# Designing a minibinder against a bacterial eCIS core domain-containing protein

Target sequence: MNGVRIIERSWLARVARRNLRVKRVAMVLGGTIHLSGATREEFLQSDAWVAHELAHLEQFRRYGIVRFVMLYLLESARHGYHHNRFEVAARQAERVASSAKER

Starting binder sequence: SDEERKRKTRKLKAIIAGPLQELKDLAAEFGDEEARAAIAEFDRDVDTPLDDALAGKITYEELTVALLGATVKILLFIMRKQAEKAAQ

Here is the predicted structure of the unmutated complex.
């Protein structure tokens, strides 16, 4: 996690958490992971959750903020959230991390 | 610098041209006057901050916020229209 900024009790994450009506949320914007409803420690203890958000950090790095957000939103409009290719990739990262730990 | 801002703005305009057109194409599929109006507004919401950034009226950071706002606005229109069509 070196060089990755994590903000606990993020205002942006709180808005998302309330609108989605979920217990806890992590969301990536640029190079920062925004948390609401979970502490840094709780987030970091979940290898799958960390792997998911790191995939989004790499997507932001690869495309840049503006292009990535545009592509992400287009993908969601065309295929829905679950089949959004960027979310599929993040869930694949979760599975890889979970499998590596089990070995 | 002024020259760096212009260079970054031109590069950004080029790399988002594809996604910008895709958003308009999705909106245009509804084919009605409301869709045409949303597209025209989207064009203004994109062109104005691009021109302003080139002219030095806003920063590159302000440009990026404006472009993301324009994207969210047209997407919300598209999603509302999709929901209306699904309810018919």

All structures and outcomes here are computed rather than measured, so they are plausible predictions that remain untested.

## Around the target's Met70

What happens when the binder takes L20V and Q82K together? Its Leu20, on helix 1, rests against the target's Met70, while its Gln82, on helix 3, grazes the target's Ala77.

Computed binding goes up, and this variant becomes the baseline, the best design so far and the one the next step builds on. Val20 only brushes the target's Met70, and Lys82 is still in faint contact with its Ala77. These contacts do not explain the gain, and neither substitution can be credited alone.

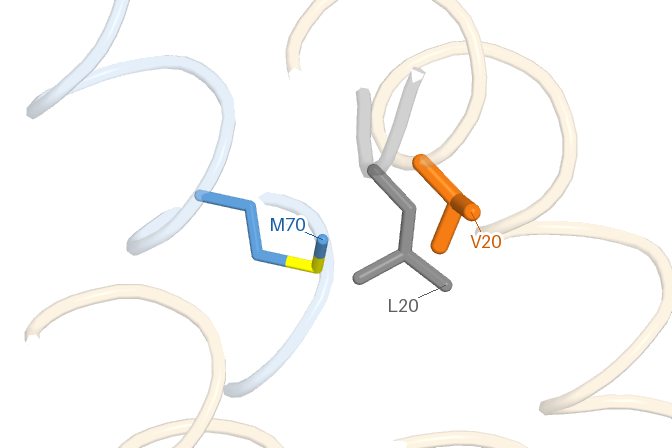
L20V beside the target's Met70, with the old side chain in gray, the new one in orange and the target in blue. These views use one predicted model apiece and draw its polar contacts as dashes; the text counts only contacts that most of the models share.

How does the pair P19W and T64L fare? The binder's Pro19, on helix 1, lies against the target's Met70 and Leu71, and its Thr64, on helix 3, meets the target's Val66.

This variant is predicted to bind far worse, so the baseline stays. It has no reliable placement on the target from which to read contacts. Tryptophan's double ring may be too bulky for the space proline fills, though this step cannot separate the two substitutions.

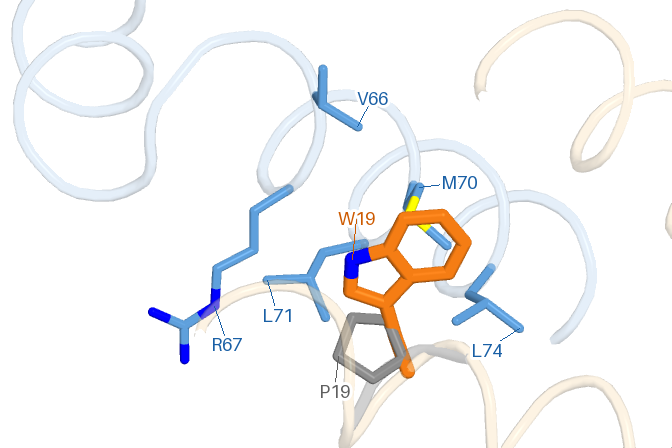
P19W laid onto the earlier design's pose, with the target's Val66, Arg67, Met70, Leu71 and Leu74.

What does T71W do? The binder's Thr71 is a small residue on helix 3 that touches the target's Met70.

Computed binding drops sharply, and the substitution is set aside. The modelled complex is too uncertain to interpret. A likely reason is that the helix runs close to the target here, leaving no room for a large ring.

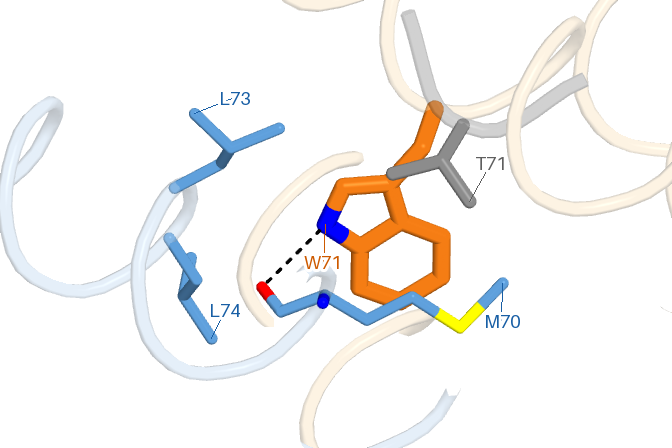
T71W with the target's Met70, Leu73 and Leu74.

## Beside the target's Val66 and Arg67

What follows from I15S? On helix 1, the binder's Ile15 leans on the target's Arg67 and also forms a backbone hydrogen bond with it.

The design is predicted to bind far better, and I15S joins L20V and Q82K in the baseline. Ser15 keeps the hydrogen bond but gives up the packing. Elsewhere, the binder's Val20 now settles against the target's Met70, and its Leu68 reaches the target's Ile65. A small polar residue may suit the charged arginine better than isoleucine does, letting both helices sit more snugly.

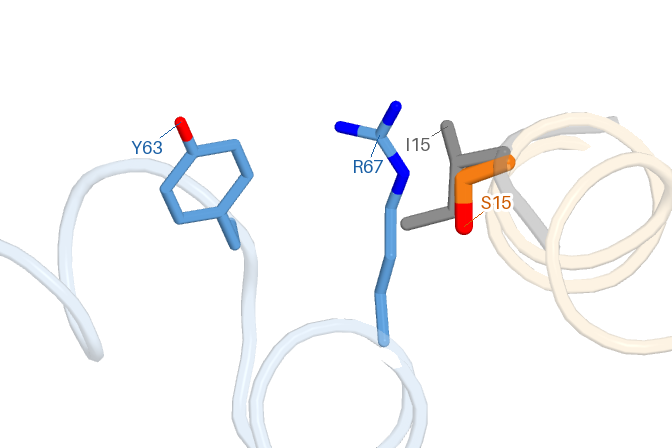
I15S with the target's Tyr63 and Arg67.

How does L67Y compare? The binder's Leu67, on helix 3, contacts the target's Val66.

Computed binding hardly moves, and the baseline keeps leucine. Tyr67 meets the same valine and finds no further partner, which suggests that the ring fits but has little to add.

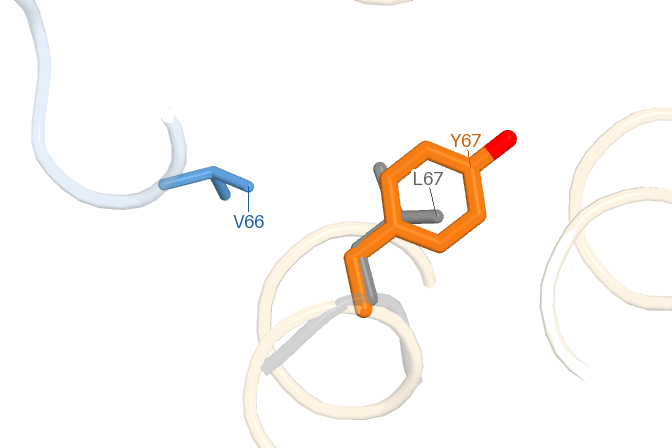
L67Y next to the target's Val66.

## Helix 1, from the target's Arg67 to Arg78

What is the effect of P19Y? It replaces the binder's compact Pro19, which sits against the target's Met70 and Leu71.

Computed binding falls steeply, so proline stays. No dependable bound arrangement emerges. Because this substitution comes alone, it strengthens the inference that a large, rigid aromatic ring fits poorly at position 19.

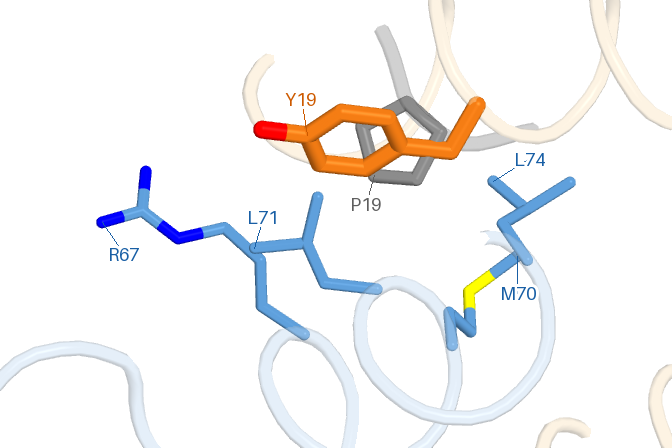
P19Y among the target's Arg67, Met70, Leu71 and Leu74.

What about P19I combined with E22V? The binder's Pro19 touches the target's Met70 and Leu71, while its Glu22 lies along the target's Leu74 and forms a salt bridge with Arg78.

The pair is predicted to bind much worse, and neither is kept. Ile19 retains proline's partners, but Val22 loses the salt bridge and only skims Leu74 and Arg78. The binder's Val20, Leu23 and Leu68 lose their packing against the target's Met70, Leu74 and Ile65, respectively, although its Leu75 picks up the target's Leu74. The missing charge, a shift forced by branched isoleucine, or both could be responsible.

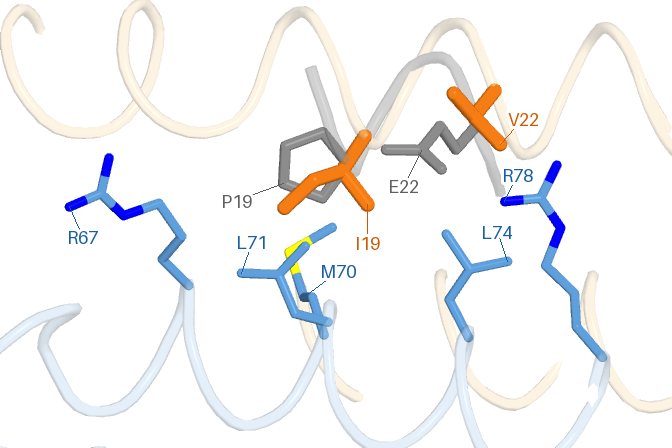
P19I and E22V with the target's Arg67, Met70, Leu71, Leu74 and Arg78.

How does the design respond to I16Y? The binder's Ile16 nestles against the target's Arg67 and Met70.

There is a large fall in computed binding, and isoleucine remains. The variant cannot be positioned on the target with any certainty. Tyrosine is probably too long and rigid for the space that isoleucine occupies.

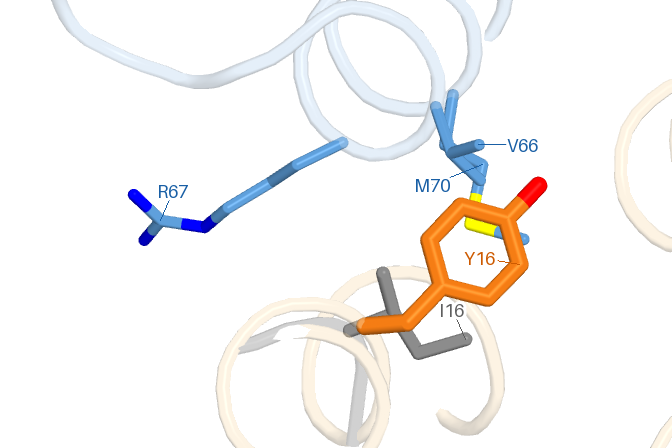
I16Y laid onto the earlier design's pose, with the target's Val66, Arg67 and Met70.

What do E22D and K82E do together? The binder's Glu22 touches the target's Leu74 and pairs with its Arg78. In the current baseline, the binder's Lys82 donates a hydrogen bond to the backbone of the target's Ala77.

Computed binding goes down, and the baseline is unchanged. Asp22 keeps the salt bridge and lies against both Leu74 and Arg78, whereas Glu82 has no consistent partner. Glutamate cannot donate lysine's hydrogen bond, which may explain the loss, but the shorter reach of aspartate could also contribute.

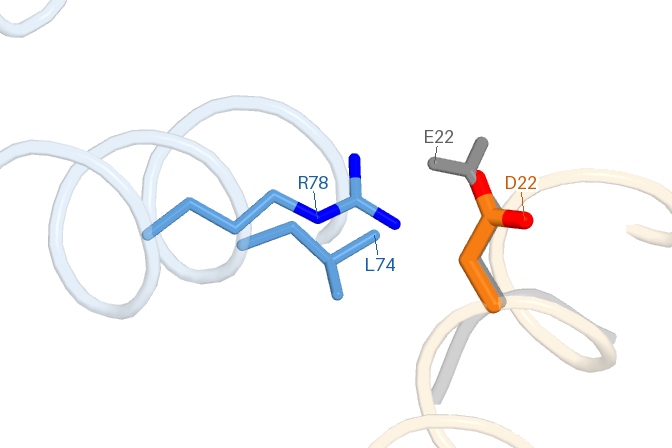
E22D with the target's Leu74 and Arg78.

Where does E22H lead on its own? Again the binder's Glu22 starts out against the target's Leu74, with a salt bridge to Arg78.

The variant is predicted to bind worse, so glutamate is retained. His22 still touches Leu74, but the salt bridge disappears, as does the contact between the binder's Leu68 and the target's Ile65. Histidine is mostly uncharged at neutral pH, so the result suggests that a negative charge is useful opposite the arginine.

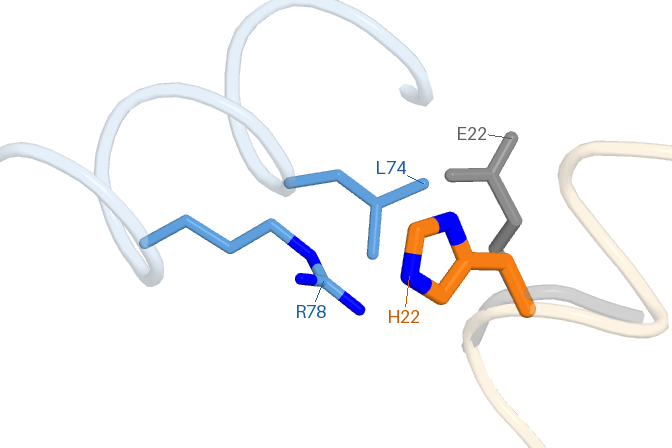
E22H with the target's Leu74 and Arg78.

## The patch around the target's Val66

What comes of T64M? The binder's Thr64 sits against the target's Val66.

Computed binding is about level, and threonine stays in the baseline. Met64 contacts the same valine, while the binder's Leu68 slips off the target's Ile65. The position appears to accept a longer hydrophobic chain. That hints, without proving it, that tryptophan was the larger problem when P19W and T64L came together.

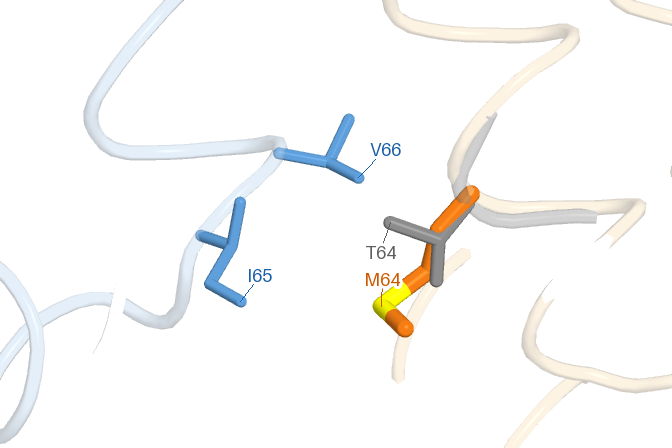
T64M with the target's Ile65 and Val66.

And what of L12F? The binder's Leu12 reaches the target's Val66 from helix 1.

The design is predicted to bind about as well as before, and the substitution is not carried forward. Phe12 rests on the same valine. Leucine probably already supplies the hydrophobic cover that this small side chain can use.

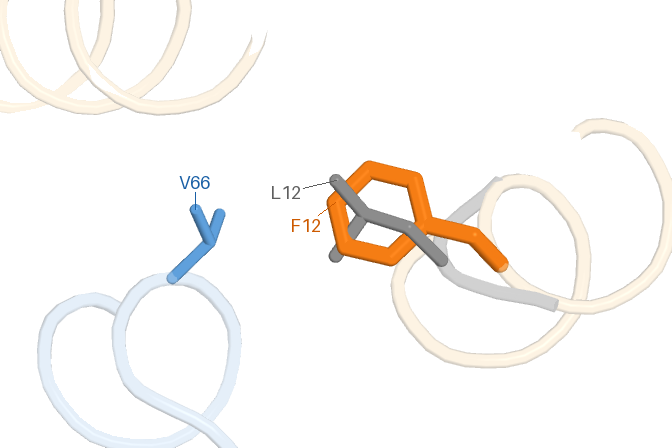
L12F next to the target's Val66.

## Along the target's helix, from Val69 to Ala77

How does L23V play out? The binder's Leu23, on helix 1, touches the target's Leu74.

It leaves computed binding essentially unchanged, and the baseline keeps leucine. Val23 still reaches Leu74, so a shorter hydrophobic side chain seems sufficient here.

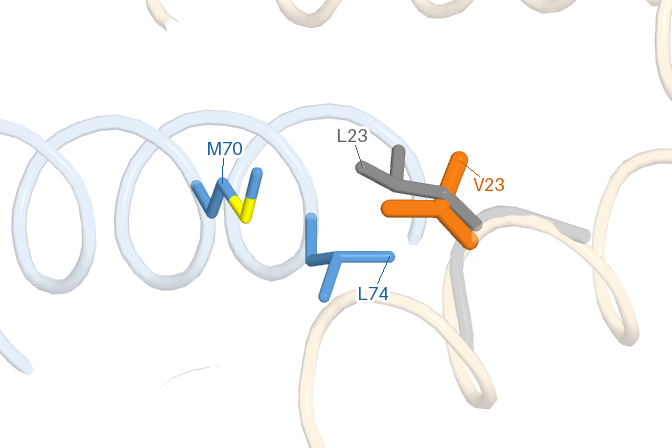
L23V with the target's Met70 and Leu74.

What happens with T71L? The binder's Thr71 faces the target's Met70 and lies against it.

Computed binding goes down by a wide margin, and threonine is kept. The binder's new leucine touches the target's Val69, Met70 and Leu73, so the contacts alone do not explain the loss. Taken with T71W, the result suggests a tight space where extra bulk disturbs the fit, even when it is hydrophobic like its surroundings.

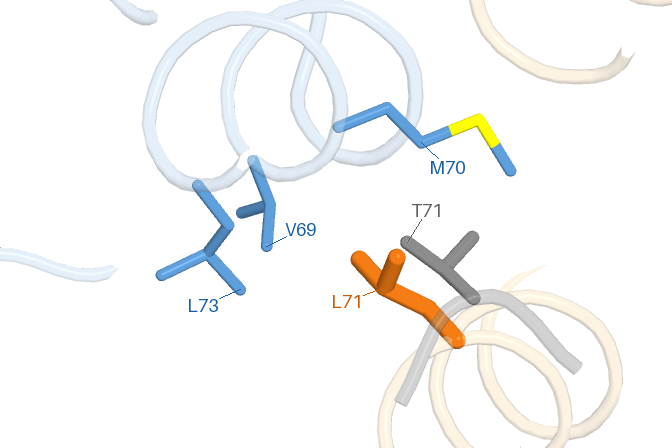
T71L with the target's Val69, Met70 and Leu73.

What does L75F change? One turn farther along helix 3, the binder's Leu75 contacts the target's Leu73.

This variant is predicted to bind better, and L75F enters the baseline. Phe75 spans the target's Leu73, Ser76 and Ala77. The binder's Leu26 also gains contact with the target's Leu74, and its Met79 with the target's Ala77. The flat ring likely covers surface that leucine leaves open, helping this end of the interface close up.

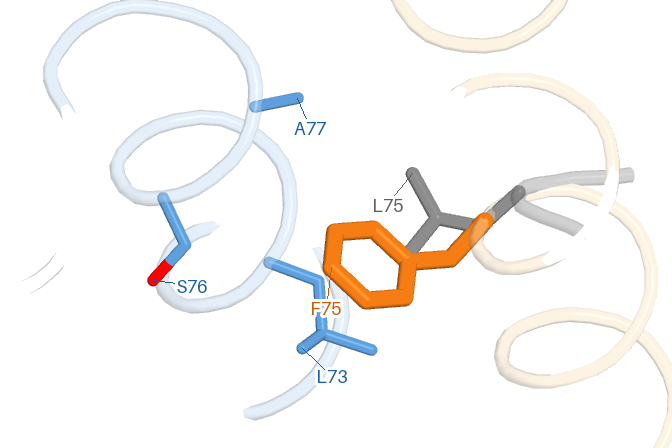
L75F with the target's Leu73, Ser76 and Ala77.

How does P19Q fare? The binder's Pro19 still rests on the target's Met70 and Leu71.

Computed binding stays much the same, so the baseline retains proline. Gln19 keeps both contacts, adds the target's Leu74 and forms a hydrogen bond with its Arg67. The binder's Ile16 also reaches the target's Val66. Slim, flexible glutamine can probably adapt where aromatic rings cannot, though the cost of ordering and partly burying a polar chain may cancel what the new contacts offer.

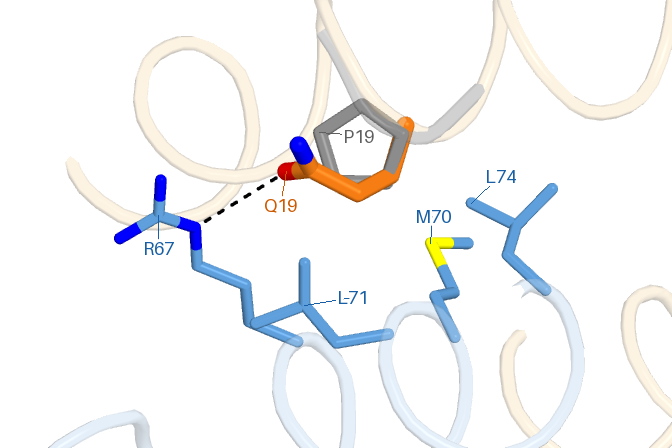
P19Q with the target's Arg67, Met70, Leu71 and Leu74.

## The whole interface

The best design of the series carries I15S, L20V, L75F and Q82K, and it is predicted to bind far better than the starting binder.

Final binder sequence: SDEERKRKTRKLKASIAGPVQELKDLAAEFGDEEARAAIAEFDRDVDTPLDDALAGKITYEELTVALLGATVKIFLFIMRKKAEKAAQ

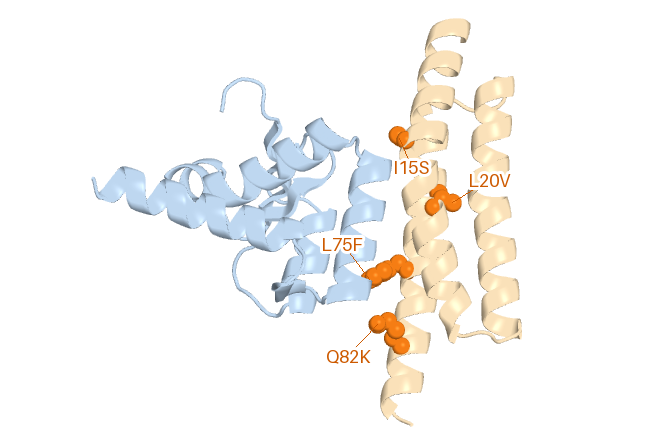
The final complex, with the target in pale blue, the binder in pale orange and the side chains that differ from the start as orange spheres.

The predictions favor a binder that lays helices 1 and 3 along the target's largely hydrophobic helix, from Ile65 to Arg78. The binder's Leu12, Thr64, Leu67 and Leu68 surround the target's Val66, where larger residues at binder positions 12, 64 and 67 can fit but bring no predicted gain. In the middle, the binder's Ile16, Pro19, Val20, Leu23 and Thr71 gather around the target's Met70. Here the predictions favor modest size: aliphatic side chains at 16, 20 and 23, proline or flexible glutamine at 19, and small threonine at 71.

Beside the target's Arg67, serine is strongly preferred to isoleucine at binder position 15. Added bulk helps computed binding at position 75, where phenylalanine extends toward the target's Ala77, with the binder's Leu26 and Met79 also joining the interface. The favored polar contacts are the binder's Glu22 with the target's Arg78 and, less certainly because it never changes alone, the binder's Lys82 with the backbone of the target's Ala77.

The predictions argue against large aromatic rings at binder positions 16, 19 and 71, against leucine at 71, and against removing the negative charge at 22. A side chain that suits the available space appears to matter more to this target than one that simply touches more of it.